The target was a bacterial antibiotic biosynthesis monooxygenase.

Target sequence: MTDNVYWVLVANVNEGKQEALRKLASKFVAQTQSELRALAYEWSFSDDASRLHIYERYTDSEAALAHLAKVGPVLGELLALVTPVRLDCYGRVSDAFRDATKDLPMVYYTQFDGFTR

Starting nanobody, numbered sequentially along the chain: QVQLQESGGGLVQAGGSLRLSCAASGISNTPNMVAWYRQTPGKQRERIAIIFSTPFIYYVDSVKGRFTISRDDAKNTMYLQMNSLIPEDTAVYYCNLLAREGPLFVTFWGRGTQVTVSS

None of these binders was made or assayed, and all structures and binding effects are predictions.

In round 1, with F105W present, the binder's hold on the target was predicted to loosen relative to the starting design, which served as the reference. Binder F105, in CDR3, had rested against target P105, M106 and V107. The variant could not be placed reliably on the target, so a poor fit of the larger indole was only a possible explanation.

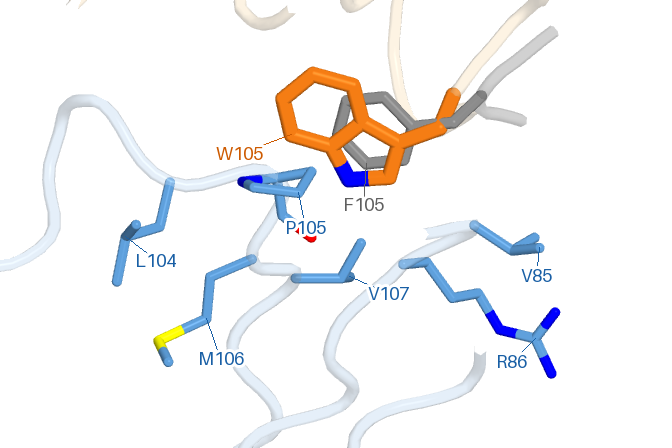
F105W near target P105, M106 and V107, with the old side chain in gray, the new one in orange and target residues in blue. In every panel, a dashed line is a polar contact in that particular model; only those that persist from model to model count as bonds in the text.

In round 2, predicted binding after F105Q was reduced, and the binding geometry was again uncertain. A flexible, polar amide was probably a poor substitute for a phenyl ring on this nonpolar stretch of the target.

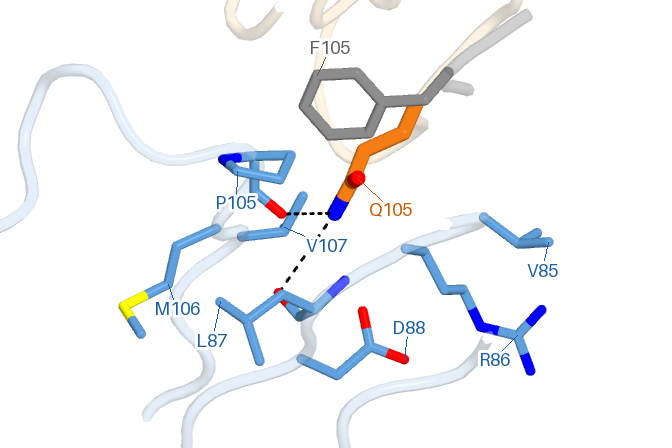
F105Q beside target residues V85 to D88 and P105 to V107.

In round 3, variant F56Y behaved in the model as roughly equivalent to the reference and was not kept. Binder F56, in CDR2, had touched target G72, whereas the tyrosine found no lasting partner. Binder N32 and S53 also lost their packing against target P105 and D103, respectively, at little apparent cost.

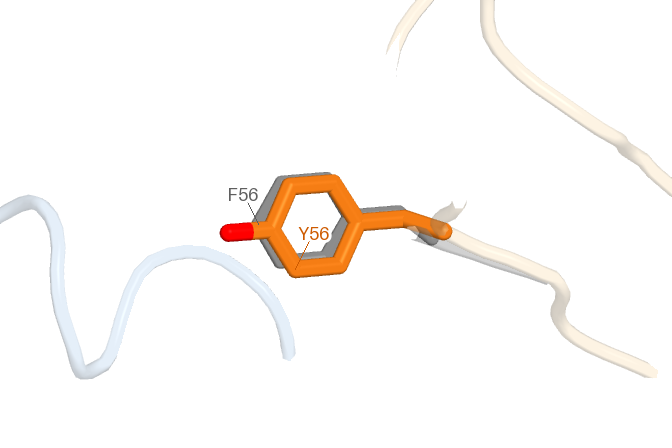
F56Y, with the old binder overlaid on the new pose and no target residue near enough to draw.

As a variant of the reference, Y58T in round 4 was a weaker predicted binder. The ring of binder Y58, in CDR2, had covered L75, G76 and L79 on a target helix. No dependable pose emerged, but the short, branched threonine probably could not span that surface.

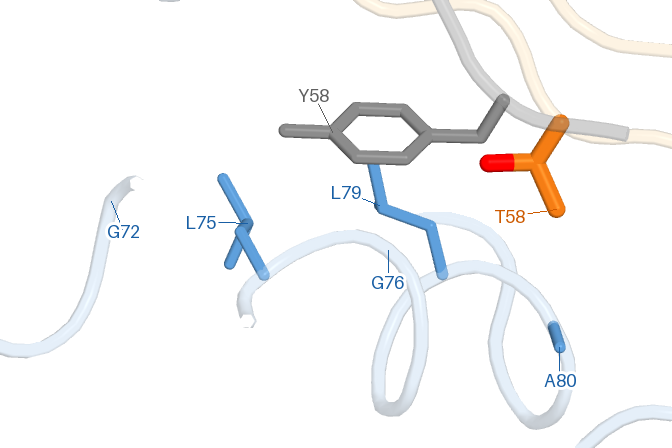
Y58T beside target G72, L75, G76, L79 and A80.

As for N32L/S53R/Y58K in round 5, the binder ended up with far worse computed binding and no well-defined pose. Binder N32, in CDR1, had hydrogen-bonded to the backbone of target D103, while S53, in CDR2, had leaned on the same residue. A leucine side chain could not make that bond, and lysine replaced the ring facing the target's leucines with a charged group. The cost could not be assigned to any single change.

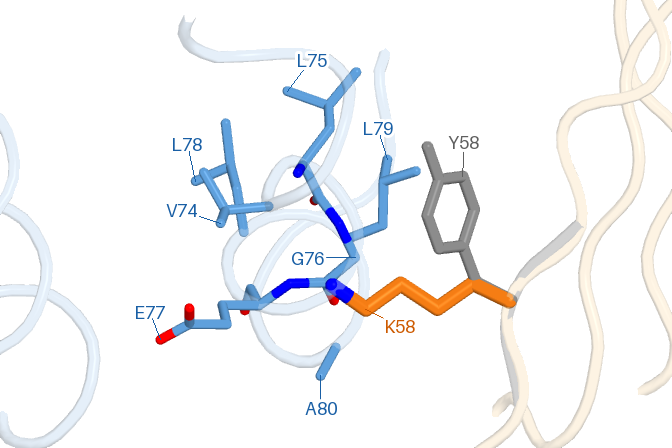
Y58K, with the variant overlaid on the earlier pose, beside target residues V74 to A80.

In simulations of the complex in round 6, the M33W variant was predicted to bind less favorably than the reference. Binder M33, in CDR1, had sat against target P84. A rigid, bulky indole may not have fitted where the pliable methionine did, although the pose was too uncertain to show this.

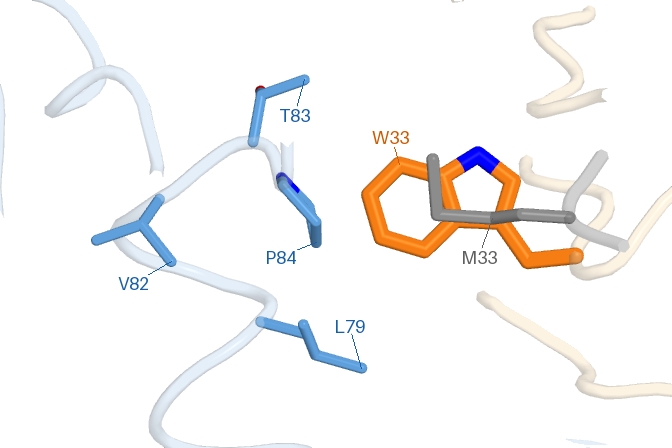
M33W near target L79, V82, T83 and P84.

With Y58L present in round 7, the binder's hold was expected to weaken, and its placement was unresolved. Leucine kept binder position 58 hydrophobic yet, like threonine, fell short of tyrosine. This suggested that the surface around target L75, G76 and L79 favored the reach or flat face of a ring.

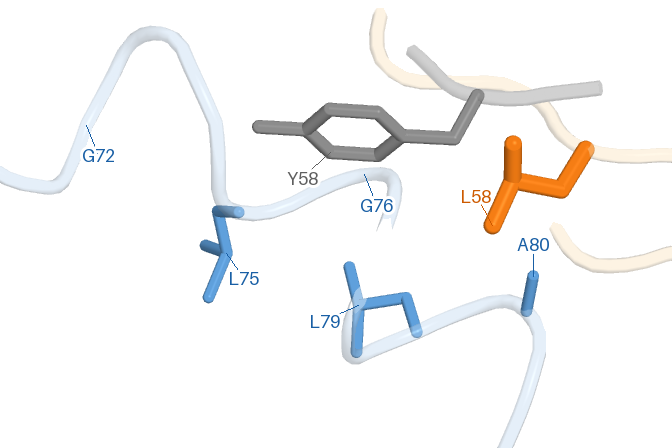
Y58L beside target G72, L75, G76, L79 and A80.

In round 8, predicted binding after T54R was greatly improved, and this variant became the reference. Neither threonine nor arginine at this CDR2 position made a persistent target contact, so direct contacts did not explain the gain. Elsewhere, binder F52 gained packing against target L75 and L104, binder M33 moved from target P84 to T83, and binder Y58 left target G76. Better burial of F52, or attraction between the arginine and nearby target D103, may have contributed.

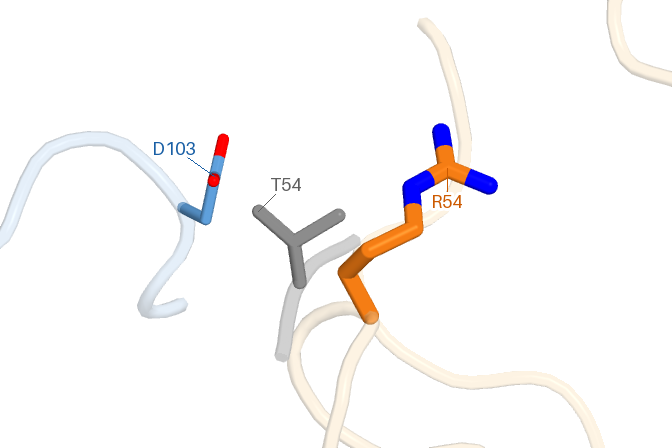
T54R near target D103.

In round 9, variant S53G/P55R/F56Y behaved as an improved binder in the predictions, and all three CDR2 changes entered the reference. Binder S53 had been hydrogen-bonded to the backbone of target D103, whereas glycine only grazed D103 and L104. Binder R55, like the proline before it, had no stable partner. Binder Y56 reached target G72, L75 and L104, where phenylalanine had met only L75. Binder N32 also gained packing against target L104, and R54 against target D103. Since F56Y alone had made little difference in the starting design, adding glycine and removing proline may have let the loop settle differently, but no change was isolated here.

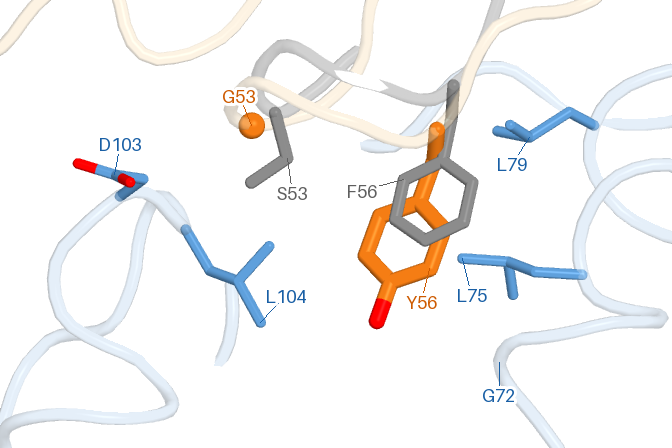
F56Y and S53G with target G72, L75, L79, D103 and L104.

As a variant of the updated reference, F105W in round 10 was predicted to be a far weaker binder. The tryptophan kept contact with target P105 and reached R86, but gave up M106 and V107. Target L104 also lost its backbone hydrogen bond to binder N32 and its packing with binder Y56. The larger ring appeared to disturb the fit beyond its own site.

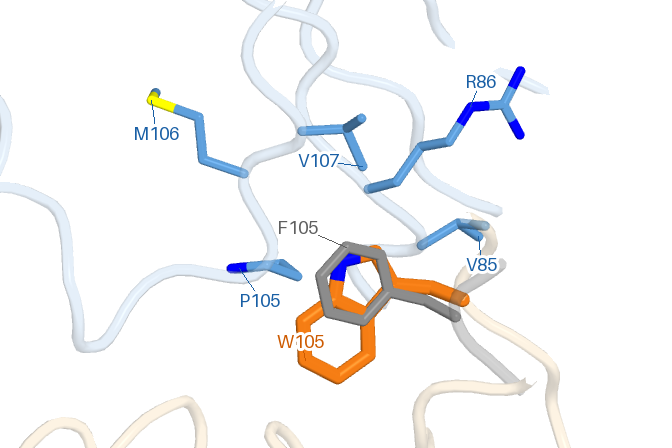
F105W among target V85, R86, P105, M106 and V107.

As for N32F/F52L/R54F in round 11, the modelled binder ended up binding far worse. Binder F32 lay against target D103, L104 and P105, but lacked asparagine's hydrogen bonds to the backbone there. Binder F52, in CDR2, had nestled among target L75, L79, P84, L104 and P105, and leucine engaged none of them consistently. Binder F54 lost the packing and salt bridge that arginine had by then formed with target D103. Binder Y56 and Y58 also lost packing. Polar and hydrophobic contacts disappeared together, so their shares of the loss were unknown.

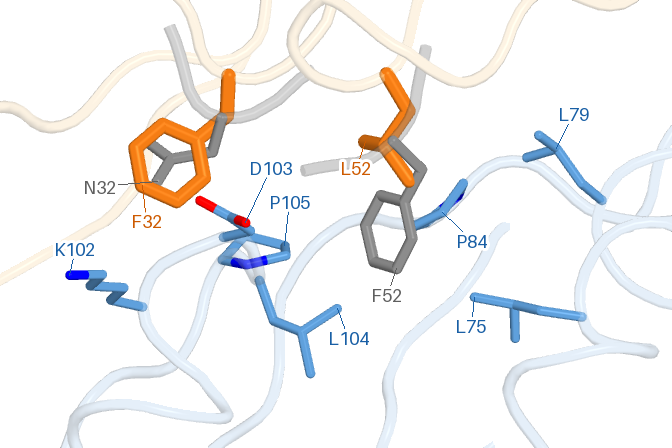
N32F and F52L with target L75, L79, P84 and K102 to P105.

In the simulations of round 12, the T30P variant was predicted to bind more favorably than the reference, which it replaced. Neither residue at this CDR1 position stayed in contact with the target. However, binder N32 switched its hydrogen bonding from the backbone of target D103 and L104 to that of V85, and stopped packing against L104. Target D103 gained a backbone-to-backbone hydrogen bond with binder R54 and packing from binder R55. Proline restricts backbone motion, so it may have acted indirectly by shaping the loop.

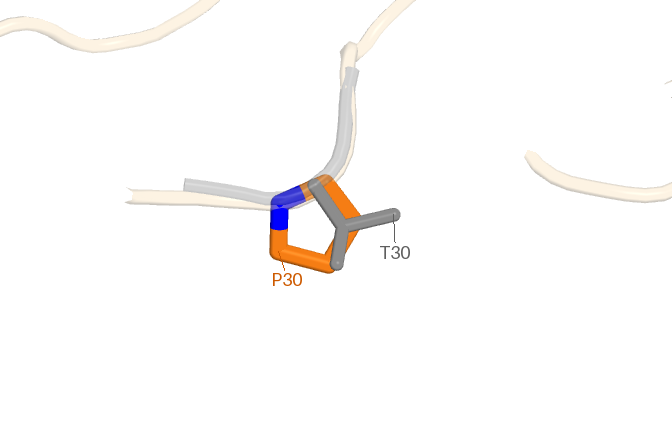
T30P, with the old binder superimposed on the new pose and no target residue within drawing distance.

With N32D present in round 13, the binder's hold was predicted to loosen sharply. Aspartate still touched target P105 but lost the hydrogen bond to the V85 backbone. Also lost were the hydrogen bond from binder framework residue Q44 to target E15, the salt bridge from binder R54 to target D103, and the packing of binder F105 against target V85. Aspartate resembles asparagine in size, so its charge or its lack of a side-chain hydrogen-bond donor was the likely problem.

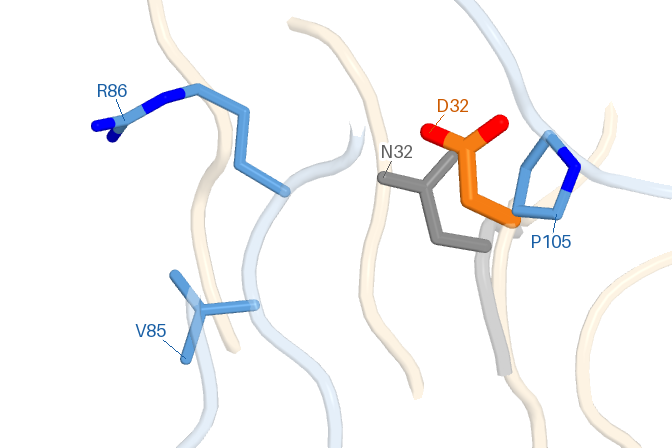
N32D near target V85, R86 and P105.

In round 14, computed binding after N32A was greatly reduced. Alanine likewise kept contact with target P105 and lost the bond to V85. Binder Q44 lost its bond to target E15, and binder R54 and R55 lost contacts with target D103. New CDR3 packing against target P105 and V107 did not compensate. Because a neutral replacement also fared badly, the missing amide seemed a better common explanation than charge alone.

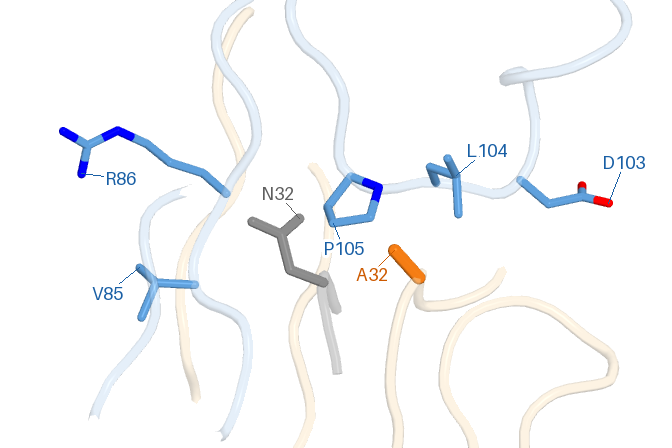
N32A with target V85, R86, D103, L104 and P105.

In round 15, variant Y58T behaved as a severely compromised binder in the model. Binder Y58 now lay across target L79 and A80, and threonine reached only A80. Binder N32 reverted from the backbone of target V85 to that of D103, while binder Q44 and R54 lost hydrogen bonds to target E15 and D103, respectively. The tyrosine may therefore have helped to orient the whole binder.

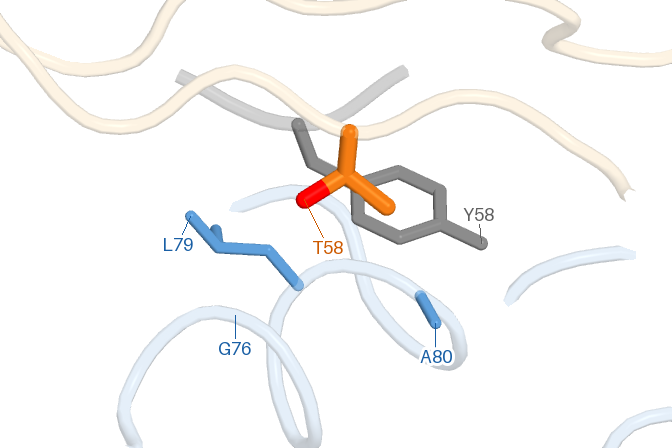
Y58T beside target G76, L79 and A80.

As a variant of the reference, I50M/R54P/I57R in round 16 was a weaker predicted binder. Within CDR2, binder M50 settled against target L79, which isoleucine had only brushed, while R57 lost the marginal L79 contact of I57. Binder P54 still touched target D103, but lacked arginine's salt bridge to it and the hydrogen bonds to the K102 and D103 backbone. Proline has neither a charge nor a backbone NH, making it a plausible cause, although it was not tried alone.

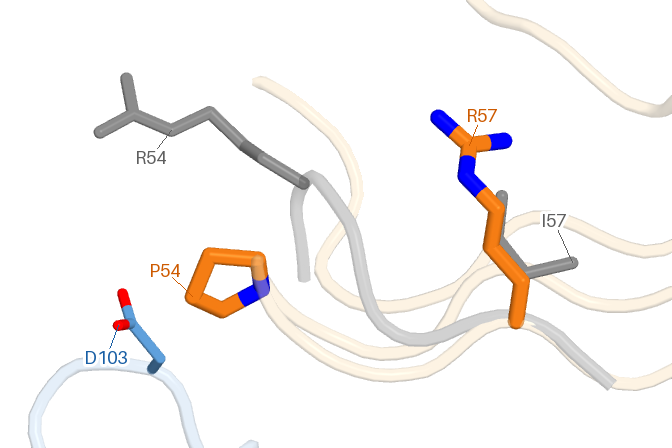
R54P and I57R with target D103, the old binder overlaid on the new pose.

The best design was the reference from round 12, T30P/S53G/T54R/P55R/F56Y. It was predicted to bind far better than the starting nanobody, with a confidently modelled interface.

Final sequence: QVQLQESGGGLVQAGGSLRLSCAASGISNPPNMVAWYRQTPGKQRERIAIIFGRRYIYYVDSVKGRFTISRDDAKNTMYLQMNSLIPEDTAVYYCNLLAREGPLFVTFWGRGTQVTVSS

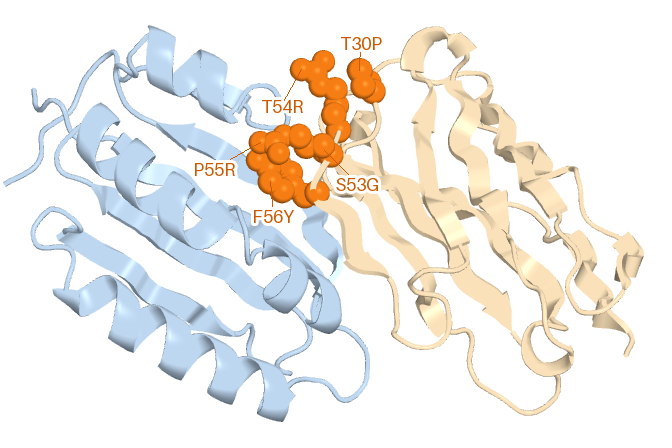
The whole final complex, with the target in pale blue, the binder in pale orange and side chains that differ from the start as orange spheres.

Overall, the predictions favored aromatic binder residues over the target's hydrophobic surface: F52 among target L9, L75, L79, P84, L104 and P105, Y56 against L75 and L104, Y58 across L79 and A80, and F105 beside V85 and R86. They also favored an amide at binder position 32 to bond with the target backbone, and a positively charged CDR2, where R54 and R55 both ended in salt bridges with target D103. Binder P30 appeared to help indirectly. Framework residues Q44 and R47, which were never varied, added hydrogen bonds to target E15 and to L79, V82 and T83, respectively. The predictions disfavored aspartate or alanine at binder position 32, threonine or leucine at 58, tryptophan at 33 or 105, glutamine at 105, and the combined changes that removed F52 or R54.